The target is an HMA domain-containing protein from Actinomycetes.

Target sequence: MGQIVTVQVEGMDCAACGRRLQKVLGRLDGVGAVEADHATGAVRVRFDAGRVDAEALAQLAAEWVEQAGFTVTGTDIGGKEVRS

Starting nanobody, numbered sequentially along the chain: EVQLQASGGGLVQAGGSLRLSCAASGRTASIGLVAWFRQAPGKEREFVTAIFLSGGTTSYTDSVKGRFTISRDNAKNTVYLEMNSLKPEDTAVYYCATRDRRNVAPIKNPNNLAYWGQGTQVTVSS

Here is the predicted structure of the unmutated complex.
């Protein structure tokens, strides 16, 4: 069953920024879908918990967001909603 | 390419404390976490705890939560495991392990770790 890592991002101010992060994070192994919401700064990364460790993915995704020029303000591992 | 050395084990009475160290050398920039596993005689290695080196996030198996604390000193490339309120069932050889940071497979399965230190014996007497 799929799980979601949410990366909270500062500096993702437009739809094009969101699409760029979706492309970048979509290259991560074991990732199914990436949905970036520039209005909230949330980037949701769906993955297969049987193939992927959620904390390892969260660490790697945050690193790739930073390398792409954005600032990570938080990560959360959970179902469908992120509060922090 | 990465060498790990675990140390700090010993004999301690129940309720006592020990601190284990896992020193990393070699290509240490390529690793993303350090995990501790333990193996009691006749049993399989079991996950104890891990620390993710970039953000400092930690994970603990339920039986050690509140008693064990993992921490890191990135300047020394060393991870520490503080073990408090030790119980006889904590008796085991303790191993530290790591892997390439790009490997995101489940960490609680010892087969998904690539580099293993030699073990250090922890014996907790009743």
């Amino acid at each position: 069953m799929g799980q979601i890592v949410t990366v909270q991002v500062e500096g993702m101010d437009c739809a094009a920024c969101g699409r760029r992060l979706q492309k970048v994070l979509g290259r991560l192994d074991g990732v199914g879908a990436v949905e970036a919401d520039h209005a909230t700064g949330a980037v949701r990364v769906r993955f297969d918990a049987g193939r992927v460790d959620a904390e390892a993915l969260a660490q790697l995704a945050a690193e790739w967001v930073e390398q792409a020029g954005f600032t990570v303000t938080g990560t959360d591992i959970g179902g469908k909603e992120v509060r922090s | 390419e990465v060498q790990l050395q675990a140390s700090g084990g010993g004999l301690v009475q129940a309720g006592g404390s020990l601190r284990l160290s896992c020193a990393a050398s070699g290509r240490t920039a390529s690793i993303g976490l350090v995990a501790w596993f333990r193996q009691a005689p006749g049993k399989e290695r079991e996950f104890v705890t891990a620390i993710f080196l970039s953000g400092g996030t930690t994970s603990y198996t339920d039986s050690v939560k509140g008693r064990f604390t993992i921490s890191r000193d990135n300047a020394k490339n060393t991870v520490y495991l503080e073990m408090n309120s030790l119980k006889p069932e904590d008796t085991a050889v303790y191993y530290c392990a790591t892997r390439d940071r790009r490997n995101v497979a489940p960490i609680k399965n010892p087969n998904n770790l690539a580099y293993w230190g030699q073990g250090t014996q922890v014996t907790v007497s009743s």

Nothing here is measured; every structure and outcome is a prediction.

## Mutant 1

Were the binder to carry G32→K in CDR1, how would it fare? Likely worse than the starting design, which remains the current lead. The glycine makes no lasting target contact and the mutant cannot be placed reliably, so contacts do not explain the loss.

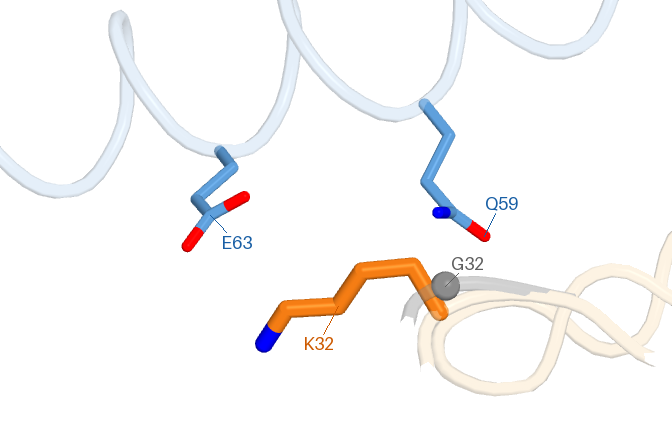
G32→K overlaid on the earlier pose near target Q59 and E63, with the old side chain gray, the new one orange and target residues blue. Throughout, dashed lines are the polar contacts of just the one model drawn; the description keeps to bonds found in a majority of the models.

## Mutant 2

Does V104→I in CDR3 compromise binding? No, it is predicted to strengthen it greatly, and this becomes the current lead. Valine lies against target V52, A56 and L60 and forms a backbone-to-backbone hydrogen bond with target D53. Isoleucine keeps all this and also reaches target L57, suggesting that its extra carbon fills the hydrophobic patch better.

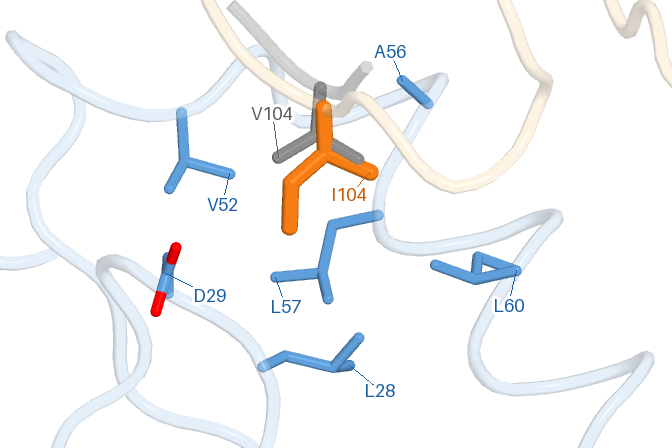
V104→I among target V52, A56, L57 and L60.

## Mutant 3

How do F52→E in CDR2 and R101→E in CDR3 affect the bound state? It is predicted to be strongly destabilised. The binder's F52 rests against target E55 and A56, and its R101 forms a salt bridge with target E63. No dependable pose emerges, plausibly because both new glutamates would face like charges.

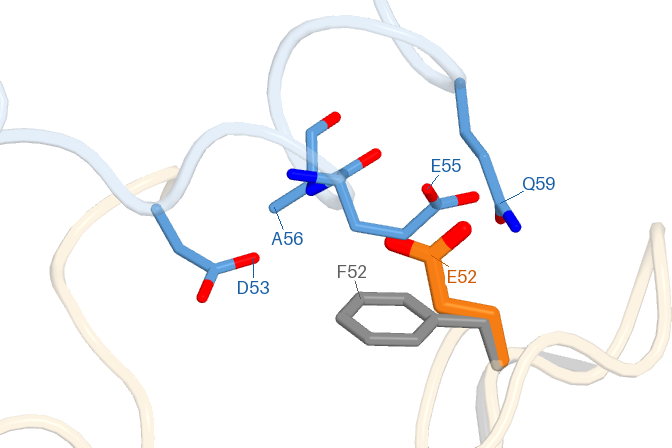
F52→E overlaid on the earlier pose beside target E55, A56 and Q59.

## Mutant 4

How would a binder with S54→I in CDR2 and L113→Y in CDR3 compare with the current lead? Likely better, and both mutations are kept. Serine only grazes target Q59, whereas isoleucine hydrogen-bonds to it through the backbone. Position 113 has no steady target contact either way, but neither mutation can be credited alone.

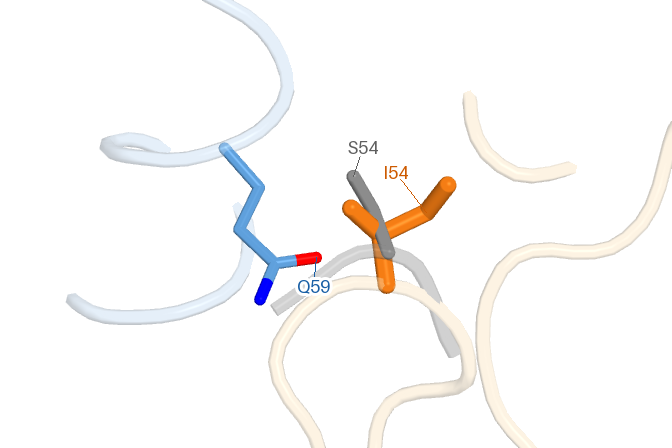
S54→I beside target Q59.

## Mutant 5

Do F52→I, T57→V, R102→I and P106→R compromise binding? Yes, severely, according to the prediction. In the current lead, CDR2's T57 hydrogen-bonds to target E55, while CDR3's R102 and P106 touch target L60 and R51 respectively. The mutant's placement is uncertain. Valine lacks threonine's hydroxyl and the new arginine may repel target R51, but the ring at binder position 52 is gone too.

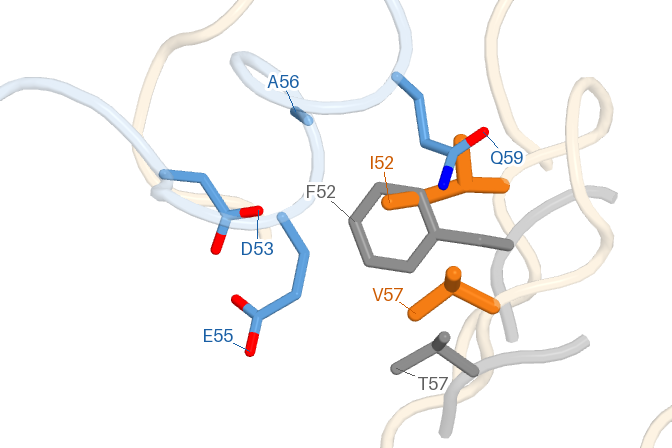
F52→I and T57→V near target E55, A56 and Q59.

## Mutant 6

What do R99→K, R102→K, P106→S and I107→L, all in CDR3, do to the bound state? They are expected to destabilise it greatly. The original residues meet target A56 (lightly), L60, R51 and D53 respectively. Charges are preserved, yet no convincing complex forms, so side-chain shape or proline's stiffness may matter.

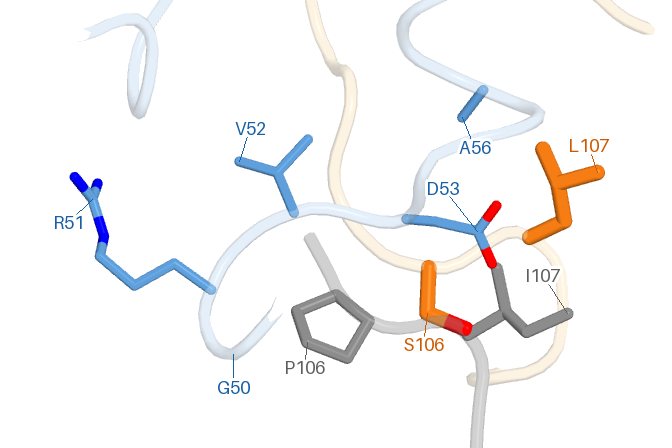
P106→S and I107→L near target R51, V52 and D53.

## Mutant 7

Were the binder to revert with I104→V, how would it fare? Likely far worse than the current lead. Isoleucine spans target V52, A56, L57 and L60, and with valine the pose becomes unreliable. The shorter side chain probably underfills the patch, although it does dock in the starting design.

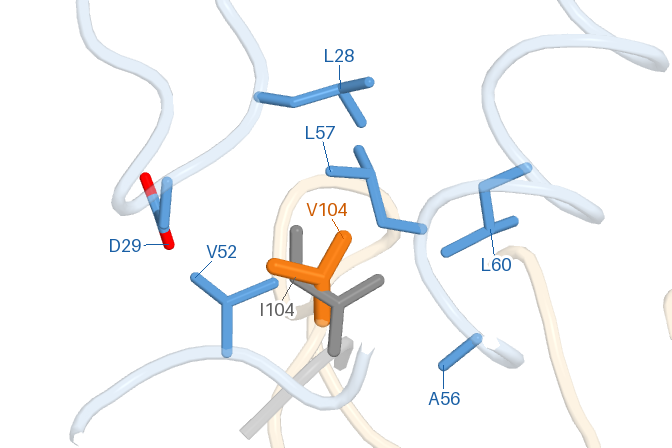
I104→V facing target V52, A56, L57 and L60.

## Mutant 8

Is binding compromised by F52→N, R102→N, I104→Y and A105→G? Yes, the predicted loss is large. The binder's F52, R102 and I104 all rest against the target helix, while its A105 brushes target R51, V52 and D53. No clear pose remains. The asparagines offer less nonpolar surface and tyrosine may be too bulky, but these effects cannot be separated.

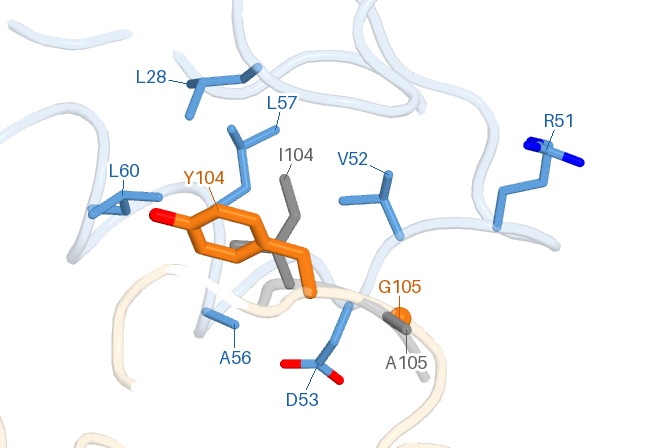
I104→Y and A105→G overlaid on the earlier pose near target R51, V52, D53 and L60.

## Mutant 9

How does F52→L affect the bound state? The prediction is a sharp destabilisation. Phenylalanine covers target E55, A56 and Q59, and leucine yields no trustworthy pose. This lone mutation suggests that hydrophobicity is not enough here and that the broad, flat ring matters.

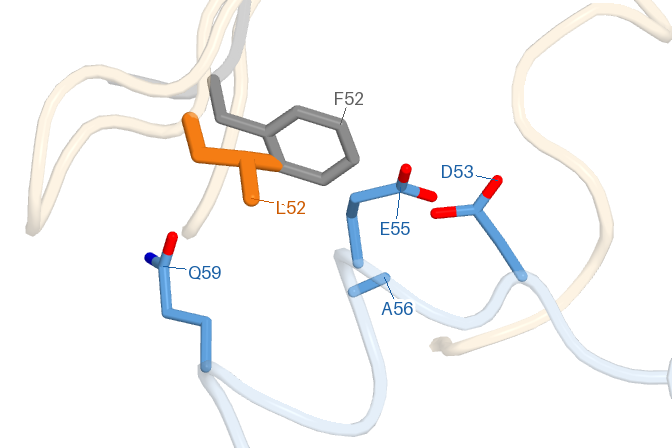
F52→L beside target E55, A56 and Q59.

## Mutant 10

How would a binder carrying F52→I, I54→Y, R101→I and P106→Y fare against the current lead? Likely far worse. The mutations remove the ring beside target A56 and the charge that pairs with target E63, and alter the residues meeting target Q59 and R51. The mutant cannot be positioned with confidence, and losing the ring might suffice to explain that.

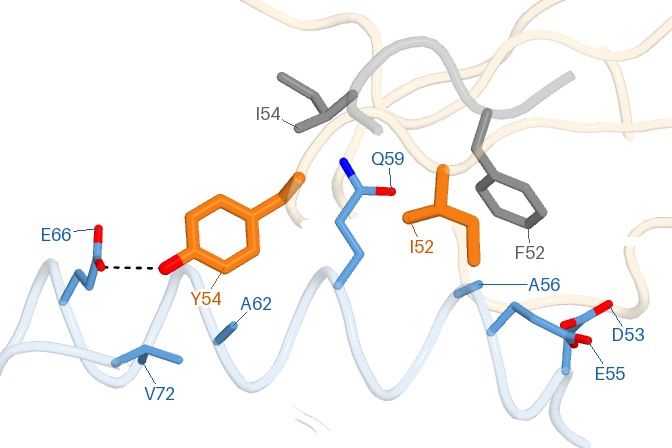
F52→I and I54→Y near target E55, A56, Q59 and A62.

## Mutant 11

Do I104→V and A114→D in CDR3 compromise binding? Yes, heavily, in the model. The binder's A114 has no stable target contact, whereas its I104 sits in the hydrophobic patch. The pose is again doubtful, as with valine alone, so aspartate offers no evident rescue.

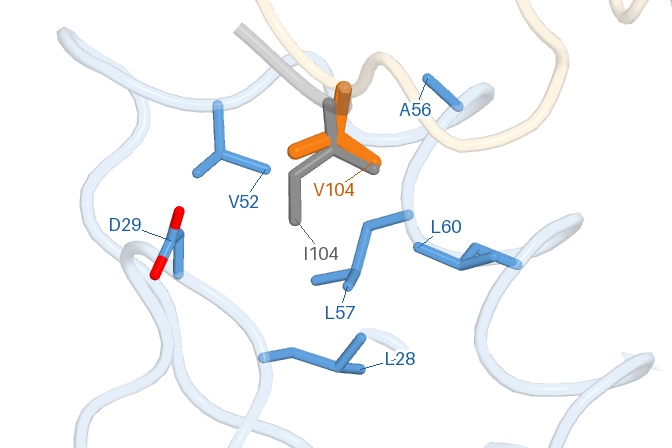
I104→V near target V52, A56, L57 and L60.

## Mutant 12

What impact do I31→T, G32→K, I104→L and A105→R have on the bound state? It is predicted to be stabilised, and the current lead now carries all four. Leucine keeps the backbone bond to target D53 and the contacts with target A56, L57 and L60, but loses V52. Arginine lightly touches target D29, R51 and D53, where the two aspartates may welcome its charge.

Neither CDR1 position makes a steady contact, and G32→K, unfavorable alone in the starting design, is tolerated here. No single mutation can claim the gain.

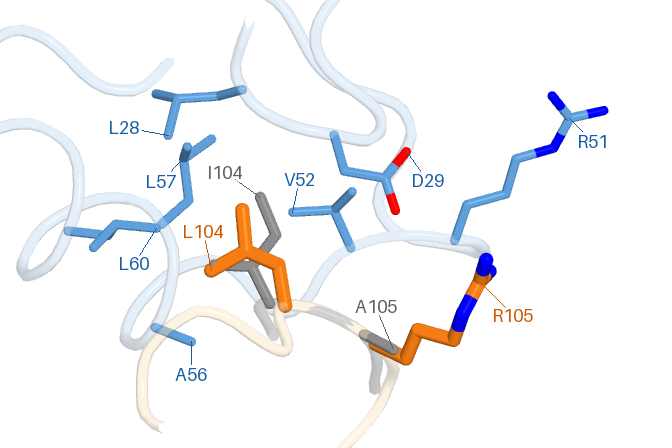
I104→L and A105→R near target D29, R51, A56, L57 and L60.

## Mutant 13

Were the binder to carry L104→F and R105→T, how would it compare with the current lead? Likely far worse. Leucine nestles against target A56, L57 and L60, with arginine skimming target D29 and D53. The mutant has no reliable docking, perhaps because the ring crowds the patch or the positive charge is missed.

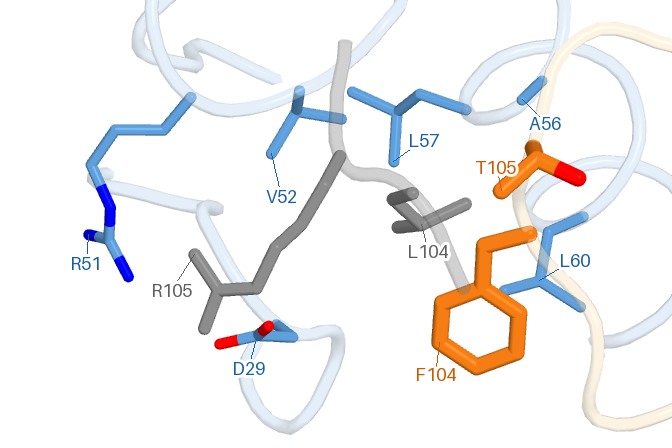
L104→F and R105→T near target D29, R51, L57 and L60.

## Mutant 14

Does N103→F in CDR3 compromise binding? Yes, it is predicted to weaken it greatly. Asparagine only just reaches target A56, yet the mutant gives no credible pose. That faint contact explains little; the asparagine may instead help shape the loop.

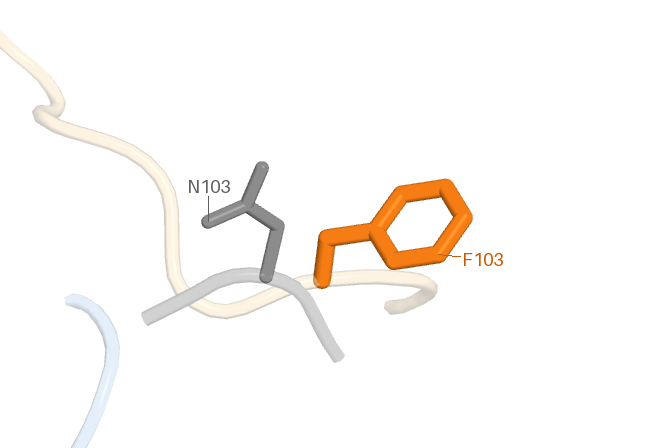
N103→F, with no target residue close enough to be drawn.

## Mutant 15

How does the bound state respond to R102→E? It is expected to be much less stable. Arginine lies against target L60, which glutamate hardly reaches. The binder's neighbouring R101 also loses its packing against target E63. A shorter, negative side chain probably suits this acidic neighbourhood poorly.

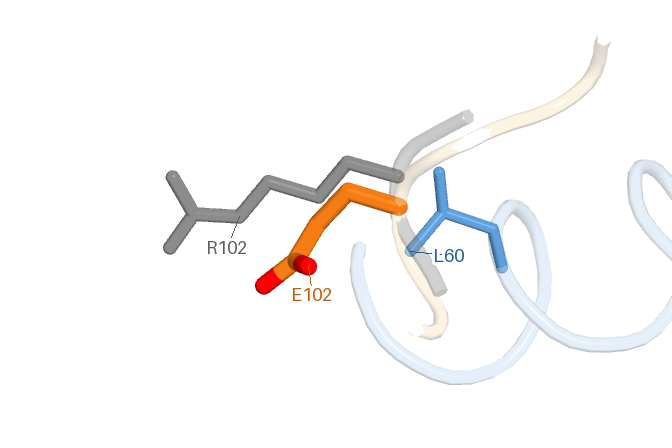
R102→E beside target L60.

## Mutant 16

How would the binder fare with L104→F alone? Likely far worse than the current lead. Leucine fits against target A56, L57 and L60 while its backbone bonds to target D53, but phenylalanine leaves the pose unresolved. The patch seems too tight for a rigid aromatic ring.

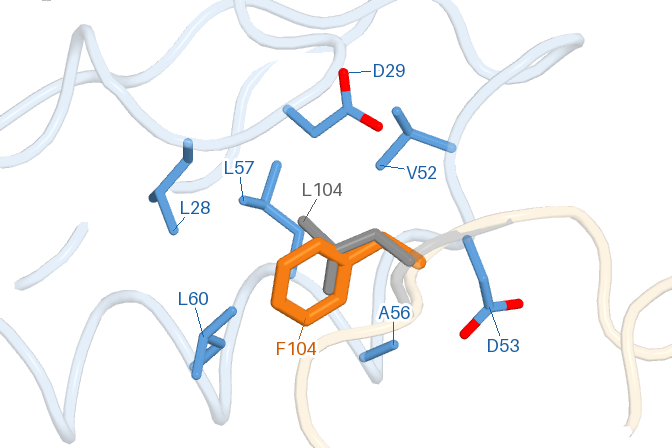
L104→F overlaid on the earlier pose among target V52, D53, A56, L57 and L60.

## Mutant 17

Do the reversions I54→S and R105→A compromise binding? Yes, the computed loss is large. Serine gives up the backbone hydrogen bond to target Q59, and alanine no longer reaches target D29. The binder's L104 gains contact with target V52, apparently without compensating. Either reversion, or both, could be responsible.

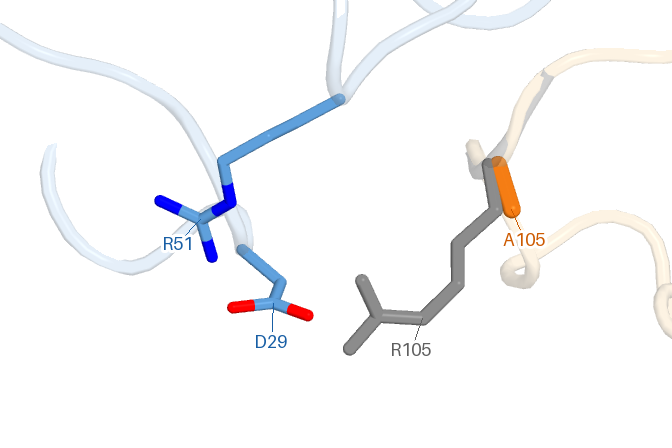
R105→A near target D29 and R51.

## What the predictions favor

The best design is mutant 12, predicted to bind far better than the start, with a confidently modelled interface. It carries I31→T, G32→K, S54→I, V104→L, A105→R and L113→Y.

Its sequence: EVQLQASGGGLVQAGGSLRLSCAASGRTASTKLVAWFRQAPGKEREFVTAIFLIGGTTSYTDSVKGRFTISRDNAKNTVYLEMNSLKPEDTAVYYCATRDRRNLRPIKNPNNYAYWGQGTQVTVSS

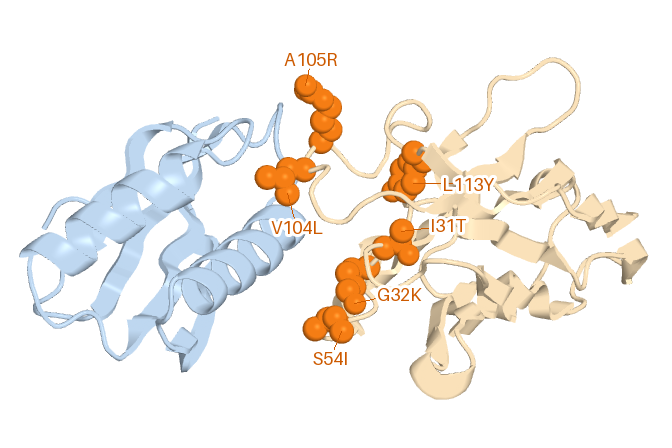
The whole final complex, with the target pale blue, the binder pale orange and side chains that differ from the start as orange spheres.

The predictions favor isoleucine or leucine at binder position 104, against target A56, L57 and L60, with the backbone bonded to target D53. They favor phenylalanine at binder position 52, over target E55 and A56, and arginine at 102, along target L60. Asparagine is preferred to phenylalanine at 103.

Other binder residues are supported only by their contacts and by combined mutations. R101 pairs with target E63, T57 hydrogen-bonds to target E55, and the backbone of I54 bonds to target Q59. P106 and I107 rest against target R51 and D53, with R105 near the target's aspartates.

On the binder, the predictions argue against valine or aromatic rings at 104, replacing the ring at 52, and bulk at 103. They also discourage negative charges facing the target's acidic helix.